# Fitting a minibinder to kinesin light chain

The surface we are looking at is a helical patch on kinesin light chain from Desmophyllum pertusum. It mixes leucines and aromatic rings with asparagines and charged side chains, and a 70-residue minibinder lays two helices across it.

Here is the target sequence, possibly a single domain of the protein: MYIQKKIYGEKHADVGTSYNNLGVDHYRLGQYEQAQEYHEKALAIRKKNYGEEHADVAISCNNLGNDHLGLGQYDQALEYHEKALYIRRKIYGEEHARVANML

And here is the starting binder: PSPAFLFGASTVRTVREALEKEGPKFLKRLRNLLEEVIEQIKDSKDPDLKRLLEEAKALLKEVKEEEAKQ

Predicted structure:
Amino acid sequence: MYIQKKIYGEKHADVGTSYNNLGVDHYRLGQYEQAQEYHEKALAIRKKNYGEEHADVAISCNNLGNDHLGLGQYDQALEYHEKALYIRRKIYGEEHARVANML
Amino acid sequence: PSPAFLFGASTVRTVREALEKEGPKFLKRLRNLLEEVIEQIKDSKDPDLKRLLEEAKALLKEVKEEEAKQ
């Protein structure tokens, strides 16, 4: 599998990963507003770097959903979790198509 | 864990608390979400996702029971 593009993305755009990790740290401390702020920053950078239909974008959406759950904002939480699942469904279809083309 | 989904046990517990506070529109959206979670992970061999699957099924049952009261 040719993964150099993914490796280079990790090397040059780790800011999104850093914000994601800060968000997770705050989430684990029960600091959901702070977690949300960092997860929003991670989402924005990941969208810019990878586009809407990418696994890391789905992870950020899921994390934002969890942050909203912690804040008791249940409708907003569902919205983000629904988006994360939608993205995963699109990626799963794309992964199957890529595997088939390789054969 | 699955790169596509991280719906964990603490999330399930928090959503369960919401069942007591939310109306029929929320319950229907939540049921649809849980059905999609189950569908996406039902065949996973990851032990953490297998545990999540059982928790999602249990919560789905609770949602359906709450919907029936509506």
């Amino acid at each position: 599998m040719y993964i150099q593009k993914k490796i280079y993305g990790e090397k040059h755009a780790d800011v999104g990963t850093s914000y994601n990790n800060l968000g997770v740290d705050h989430y684990r401390l029960g600091q959901y507003e702070q977690a949300q702020e960092y997860h929003e920053k991670a989402l924005a950078i990941r969208k810019k770097n990878y586009g809407e239909e990418h696994a890391d974008v789905a992870i950020s959406c899921n994390n934002l959903g969890n942050d909203h759950l912690g804040l008791g904002q249940y409708d907003q939480a569902l919205e983000y979790h629904e988006k994360a699942l939608y993205i995963r469904r699109k990626i799963y279809g794309e992964e199957h198509a890529r595997v088939a083309n390789m054969l | 864990p699955s790169p596509a989904f991280l719906f964990g046990a603490s999330t399930v517990r928090t959503v369960r608390e919401a069942l007591e506070k939310e109306g029929p529109k929320f319950l229907k959206r939540l049921r649809n979400l849980l059905e999609e979670v189950i569908e996406q992970i039902k065949d996973s061999k990851d032990p953490d996702l297998k545990r999540l699957l059982e928790e999602a099924k249990a919560l789905l049952k609770e949602v359906k029971e709450e919907e029936a009261k509506q």

At the outset, the binder's first helix runs past the target's N62, N66, L69 and Y74, while its second follows the target from Y74 and L78 to L85, R88 and R89. Every structure and binding effect you will meet is computed, not measured. Each candidate makes substitutions in the baseline, our best design so far, and is compared with it.

## 1. A18E

Under A18E, interaction with the target is predicted to be strongly disfavoured. Binder A18, on the first helix, rests against the target's Y74. With glutamate there, no reliable bound arrangement emerges, so we have to infer the cause: a longer, charged side chain probably suits this aromatic contact poorly. We keep the starting design.

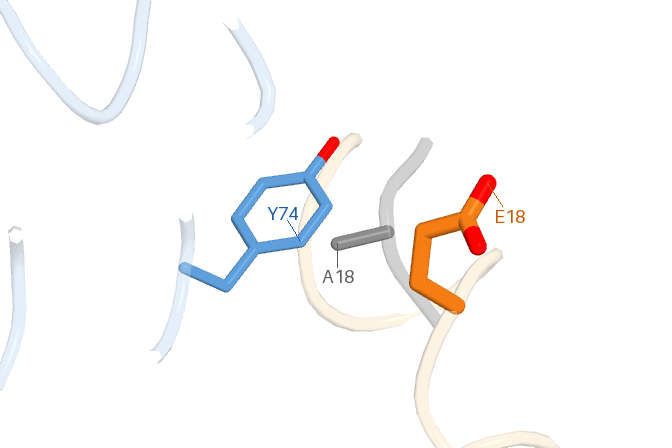
A18E beside target Y74, with the old side chain gray, the new one orange and target residues blue. Throughout, dashed lines are the polar contacts of just the one model drawn; the text counts only contacts that most of the models share.

## 2. A18W and R29F

The modelled interaction between the target and the A18W, R29F candidate suffers badly, and its placement is uncertain. Tryptophan may be too bulky for the alanine's spot against target Y74. On the second helix, binder R29 lies against target L78 and forms a salt bridge with E82, which phenylalanine cannot do. Either substitution could be responsible, and we take neither forward.

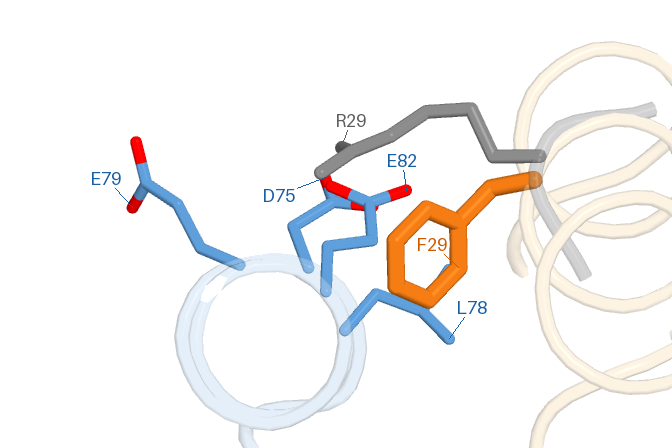
R29F, laid onto the earlier design's pose, with target D75, L78, E79 and E82.

## 3. L33E

As long as L33E is included, we expect the binder to fall far short of the baseline. Binder L33, on the second helix, nestles among the target's H81, E82 and L85. The candidate has no dependable pose, but the chemistry suggests a reason: we have put a negative charge into a packed site, next to a target glutamate. The baseline stands.

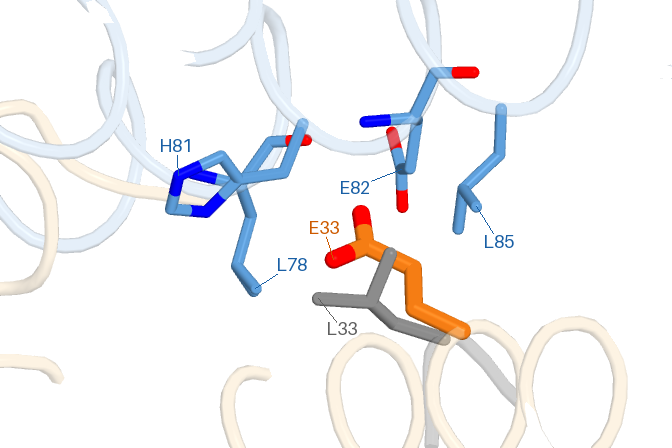
L33E, laid onto the earlier design's pose, with target L78, H81, E82 and L85.

## 4. A4N and L33S

It seems from the prediction that the A4N, L33S candidate binds far less strongly than the baseline. Again, it cannot be placed with confidence. Binder A4 has no lasting target contact to lose, so suspicion falls on the small, polar serine, which would leave target H81 and L85 poorly covered. The pair is not separated, however, and both are dropped.

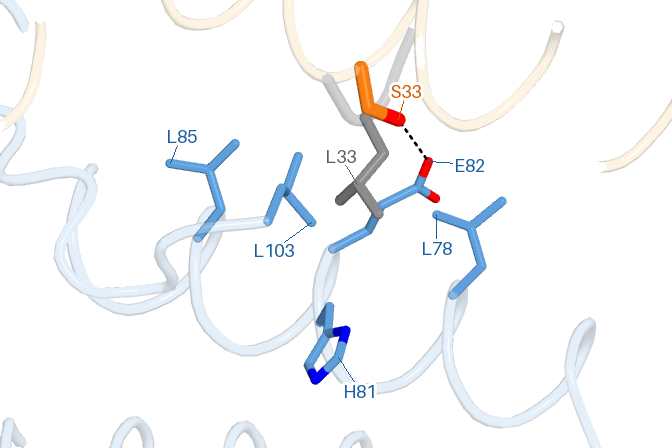
L33S with target L78, H81, E82 and L85.

## 5. L33Y

With L33Y, the binder is predicted to grip the target better. Tyrosine keeps the leucine's contacts with target H81, E82 and L85, and reaches L78 as well. Nearby, binder L30 now meets L78, and binder R29 settles against E82. The broad ring plausibly fills this site more completely. This becomes our baseline.

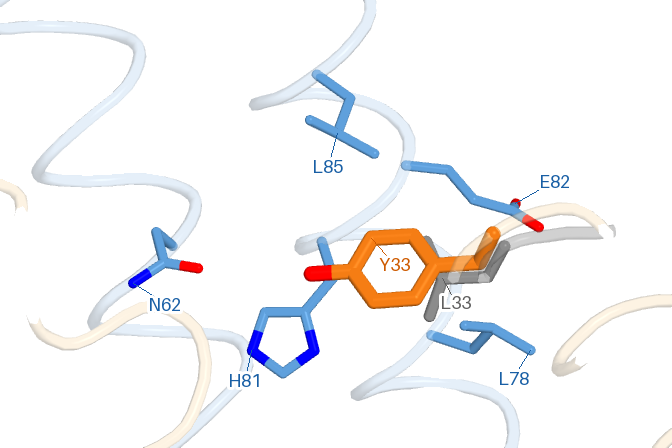
L33Y with target L78, H81, E82 and L85.

## 6. E17F and K21F

For E17F with K21F, the prediction is looser binding. Both original binder residues only graze target Y74. Both new rings lie against it, and F17 also reaches target L69. The binder shifts, bringing its F7 onto target A58, I59 and N62, but its A18 leaves Y74 and its F5 loses a backbone hydrogen bond to N62. Perhaps the rings displace a better fit. We stay with the baseline.

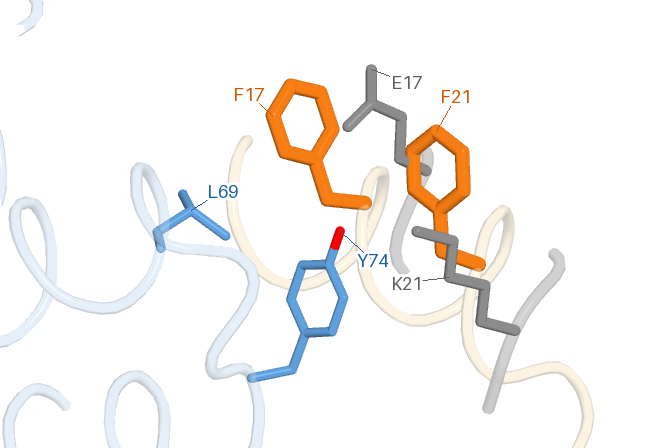
E17F and K21F with target L69 and Y74.

## 7. V15T

Under V15T, predicted interaction with the target is essentially unaffected. Binder V15 touches target L69, whereas threonine, similar in shape but more polar, holds no steady contact as the pose shifts. That contact apparently contributes little, or the shift makes up for it. We retain valine.

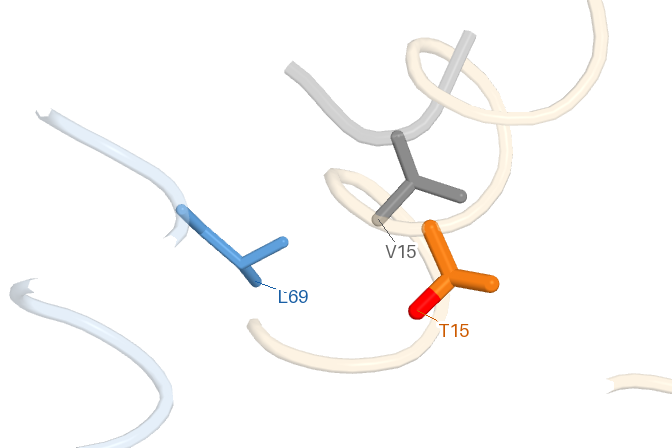
V15T beside target L69.

## 8. E17S and E39Y

The computed interaction between the target and the E17S, E39Y candidate is about the same as the baseline's. The pose moves, and serine gives up binder E17's glancing contact with target Y74. On the second helix, binder E39 has no regular partner, while tyrosine leans on target R89. The added contact brings no net gain, so neither substitution stays.

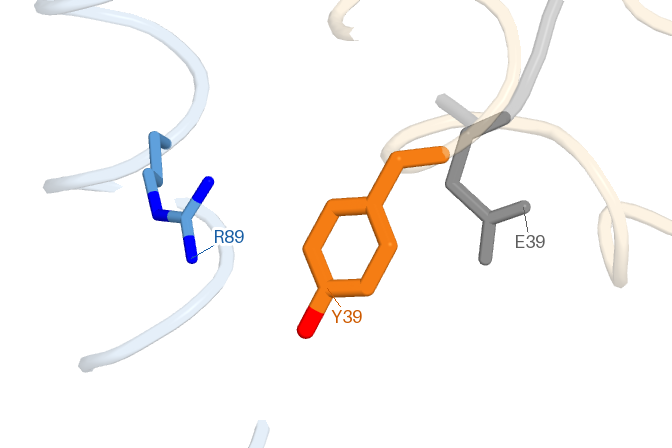
E39Y beside target R89.

## 9. E39R

As long as E39R is the only change, the binder is expected to track the baseline closely. Replacing the unengaged glutamate puts a positive charge near target R89. Elsewhere, binder R29 gains a salt bridge with target D75, binder K21 meets Y74, and binder L6 makes a backbone hydrogen bond to N62. These may offset the repulsion, or this position may simply matter little. The baseline is unchanged.

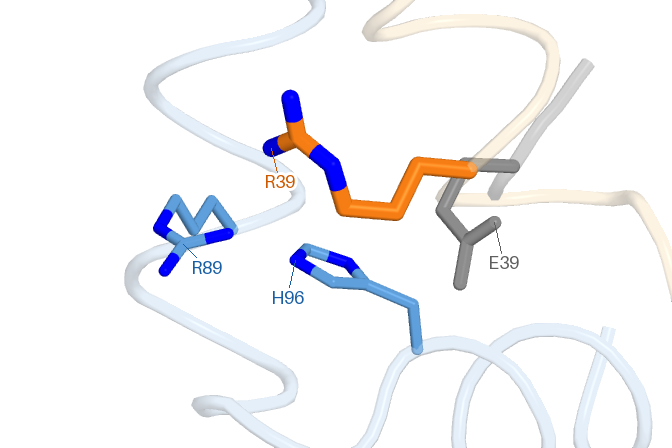
E39R with target R89 and H96.

## 10. E22N

It seems that E22N binds, in the model, about as strongly as the baseline. Binder E22 lies against target Y74 but also near the like charge of D75. Asparagine removes that charge, yet in the shifted pose it only brushes Y74. We may be trading repulsion for lost packing, and we keep glutamate.

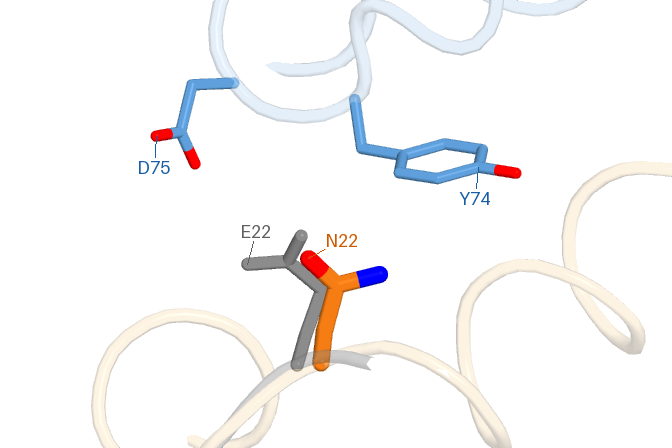
E22N with target Y74 and D75.

## 11. E39L and Q40L

With E39L and Q40L, the binder's predicted grip is about the same. Binder position 39 stays clear of the target. Binder Q40 hydrogen-bonds to target R88 and the backbone of L85; leucine cannot, and instead lies against target R89 and Y92 as the binder moves. Nonpolar contact seems able to stand in for polar contact here, but we carry neither substitution forward.

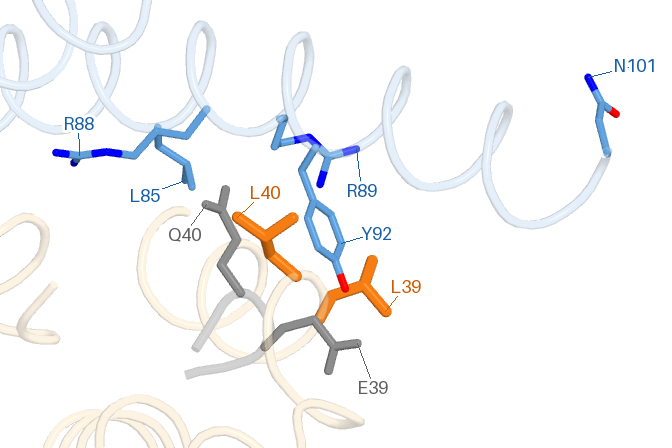
E39L and Q40L with target L85, R88, R89 and Y92.

## 12. E17F

E17F alone comes out likely on par with the baseline in predicted binding. The ring goes from the glutamate's light touch on target Y74 to resting on L69. As in candidate 6, the binder shifts, its F7 gains target A58, I59 and N62, and its F5 loses the hydrogen bond to N62. The earlier setback therefore points to K21F, at least in combination with E17F. The baseline holds.

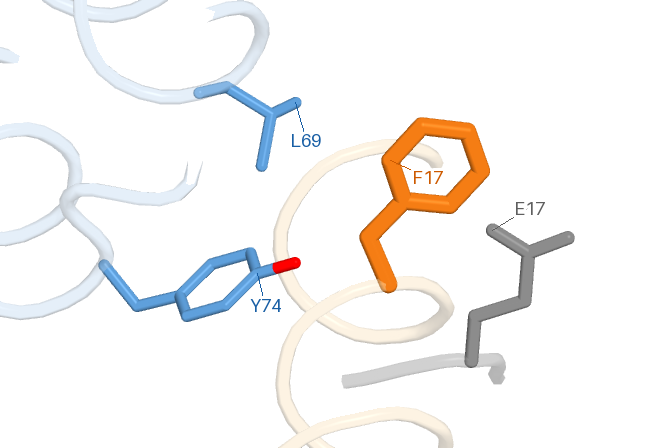
E17F with target L69 and Y74, the old binder laid onto the new pose.

## 13. F26Y and Y33F

Under F26Y and Y33F, interaction with the target is predicted to be strongly favoured. On the second helix, binder Y26 keeps the phenylalanine's contacts with target Y74, D75 and L78, and adds a hydrogen bond to D75. Binder F33 covers the same target residues as the tyrosine did.

The pose also shifts. Binder F7 meets target A58, I59 and N62, binder F5 loses its bond to N62, and binder E22 moves away from D75. Since candidate 12 shows those changes without a gain, the new hydroxyl is the more attractive explanation. We adopt both substitutions.

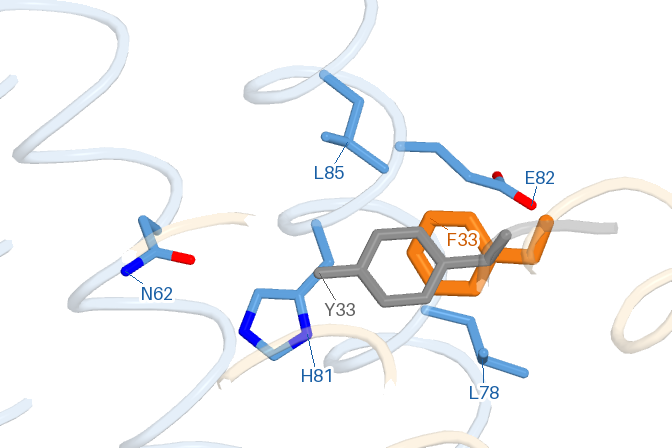
Y33F with target L78, H81, E82 and L85.

## 14. F33Y

The predicted interaction between the target and the F33Y candidate is largely unaffected. The restored tyrosine hydrogen-bonds to target H81 but lets go of E82, while binder T11 leaves target L85 and binder R13 loses a hydrogen bond to N66. Because either ring serves at position 33, we can credit the previous gain mainly to F26Y. The baseline keeps F33.

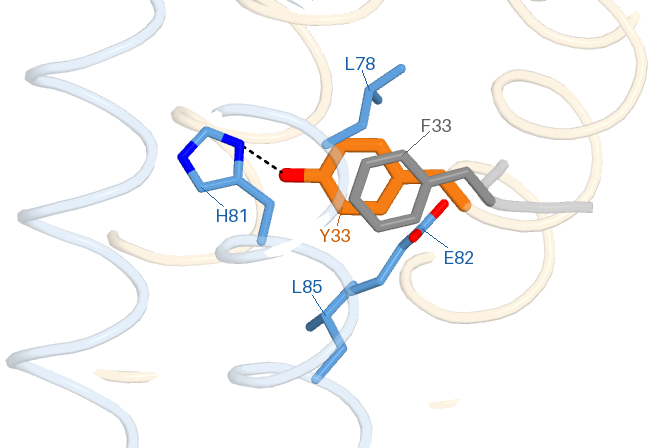
F33Y with target L78, H81, E82 and L85.

## 15. A4R and E17R

As long as A4R and E17R are included, the binder is expected to underperform the baseline. Binder A4 skims target R88, while arginine there finds no steady partner. Binder R17 keeps the glutamate's contact with target L69 and adds Y74. However, binder F7 comes off target I59 and N62, and binder T11 off L85. The first helix seems less well seated, though we cannot say which arginine is responsible. Both are dropped.

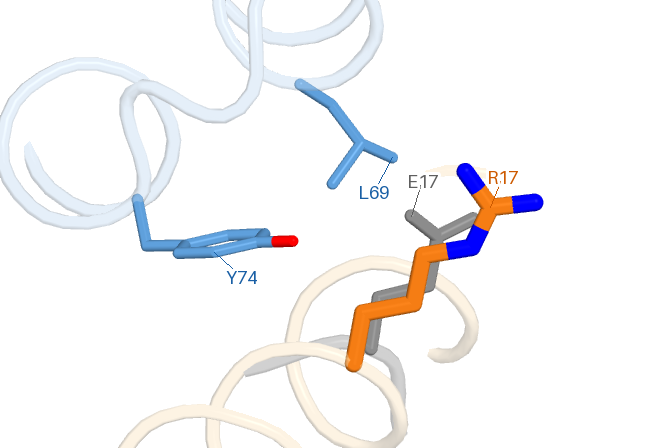
E17R with target L69 and Y74.

## 16. A18V and F33L

It seems from the calculation that the A18V, F33L candidate binds far more strongly than the baseline. Binder A18 by now hardly reaches target Y74, whereas valine sits against both Y74 and L78. It plausibly fills a gap without glutamate's charge or tryptophan's bulk.

Binder L33 keeps target H81 and E82 but gives up L78 and L85; binder R13 also leaves L69, and binder T14 leaves L78. Valine may be taking over at L78, making a ring at 33 dispensable, but neither substitution is tested alone here. Together they become the baseline.

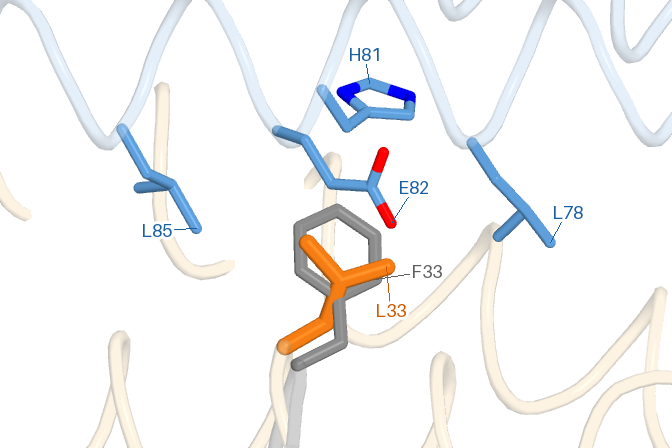
F33L with target L78, H81, E82 and L85.

## 17. L6F and Y26F

With L6F and Y26F, the binder is predicted to grip the target much worse. Binder L6 only grazes target N62, and phenylalanine merely brushes N62 and N66. Binder F26 still touches target Y74 and L78 but loses D75, hydrogen bond included. As the pose shifts, binder F5 gains target N62 and binder L33 regains L85, but binder F7 loses A58, I59 and N62. The result fits an important role for the Y26 hydroxyl, although L6F may share the blame. We keep the baseline.

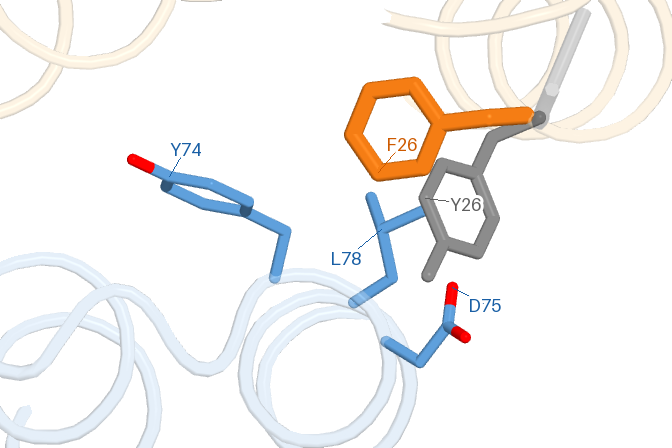
Y26F with target Y74, D75 and L78.

## What this target wants

Our best design is candidate 16: PSPAFLFGASTVRTVREVLEKEGPKYLKRLRNLLEEVIEQIKDSKDPDLKRLLEEAKALLKEVKEEEAKQ

It differs from the start only by A18V and F26Y, since position 33 has returned to leucine. Its modelled interface is confident, and its predicted binding is far better.

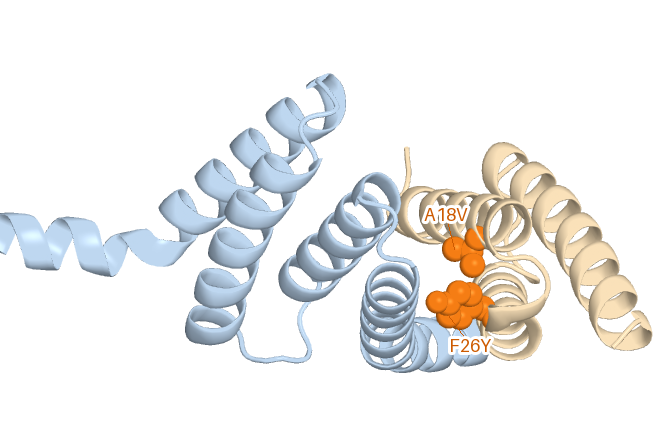
The final complex, with the target pale blue, the binder pale orange and side chains that differ from the start as orange spheres.

The predictions favour a close fit around the target's Y74 and L78. They favour tyrosine at binder position 26, whose ring covers both while its hydroxyl reaches target D75, and a compact hydrophobic residue such as valine at 18. Binder position 33, against target H81 and E82, wants substantial nonpolar surface: leucine or an aromatic ring, depending on its neighbours.

Around that centre, the final model has binder F7 against target A58, I59 and N62, binder S10 hydrogen-bonding to N62 and N66, and binder T14 to H81. Binder R29 forms salt bridges with target D75 and E82, and binder E36 with R89. None of these is tested in isolation. Binder positions 15, 22, 39 and 40 appear tolerant of the substitutions tried.

The predictions argue against glutamate at binder positions 18 and 33. With less certainty, because these come in pairs, they also discourage tryptophan at 18, serine at 33, phenylalanine at 6, 21 or 29, arginines at 4 and 17 together, and removing the hydroxyl at 26.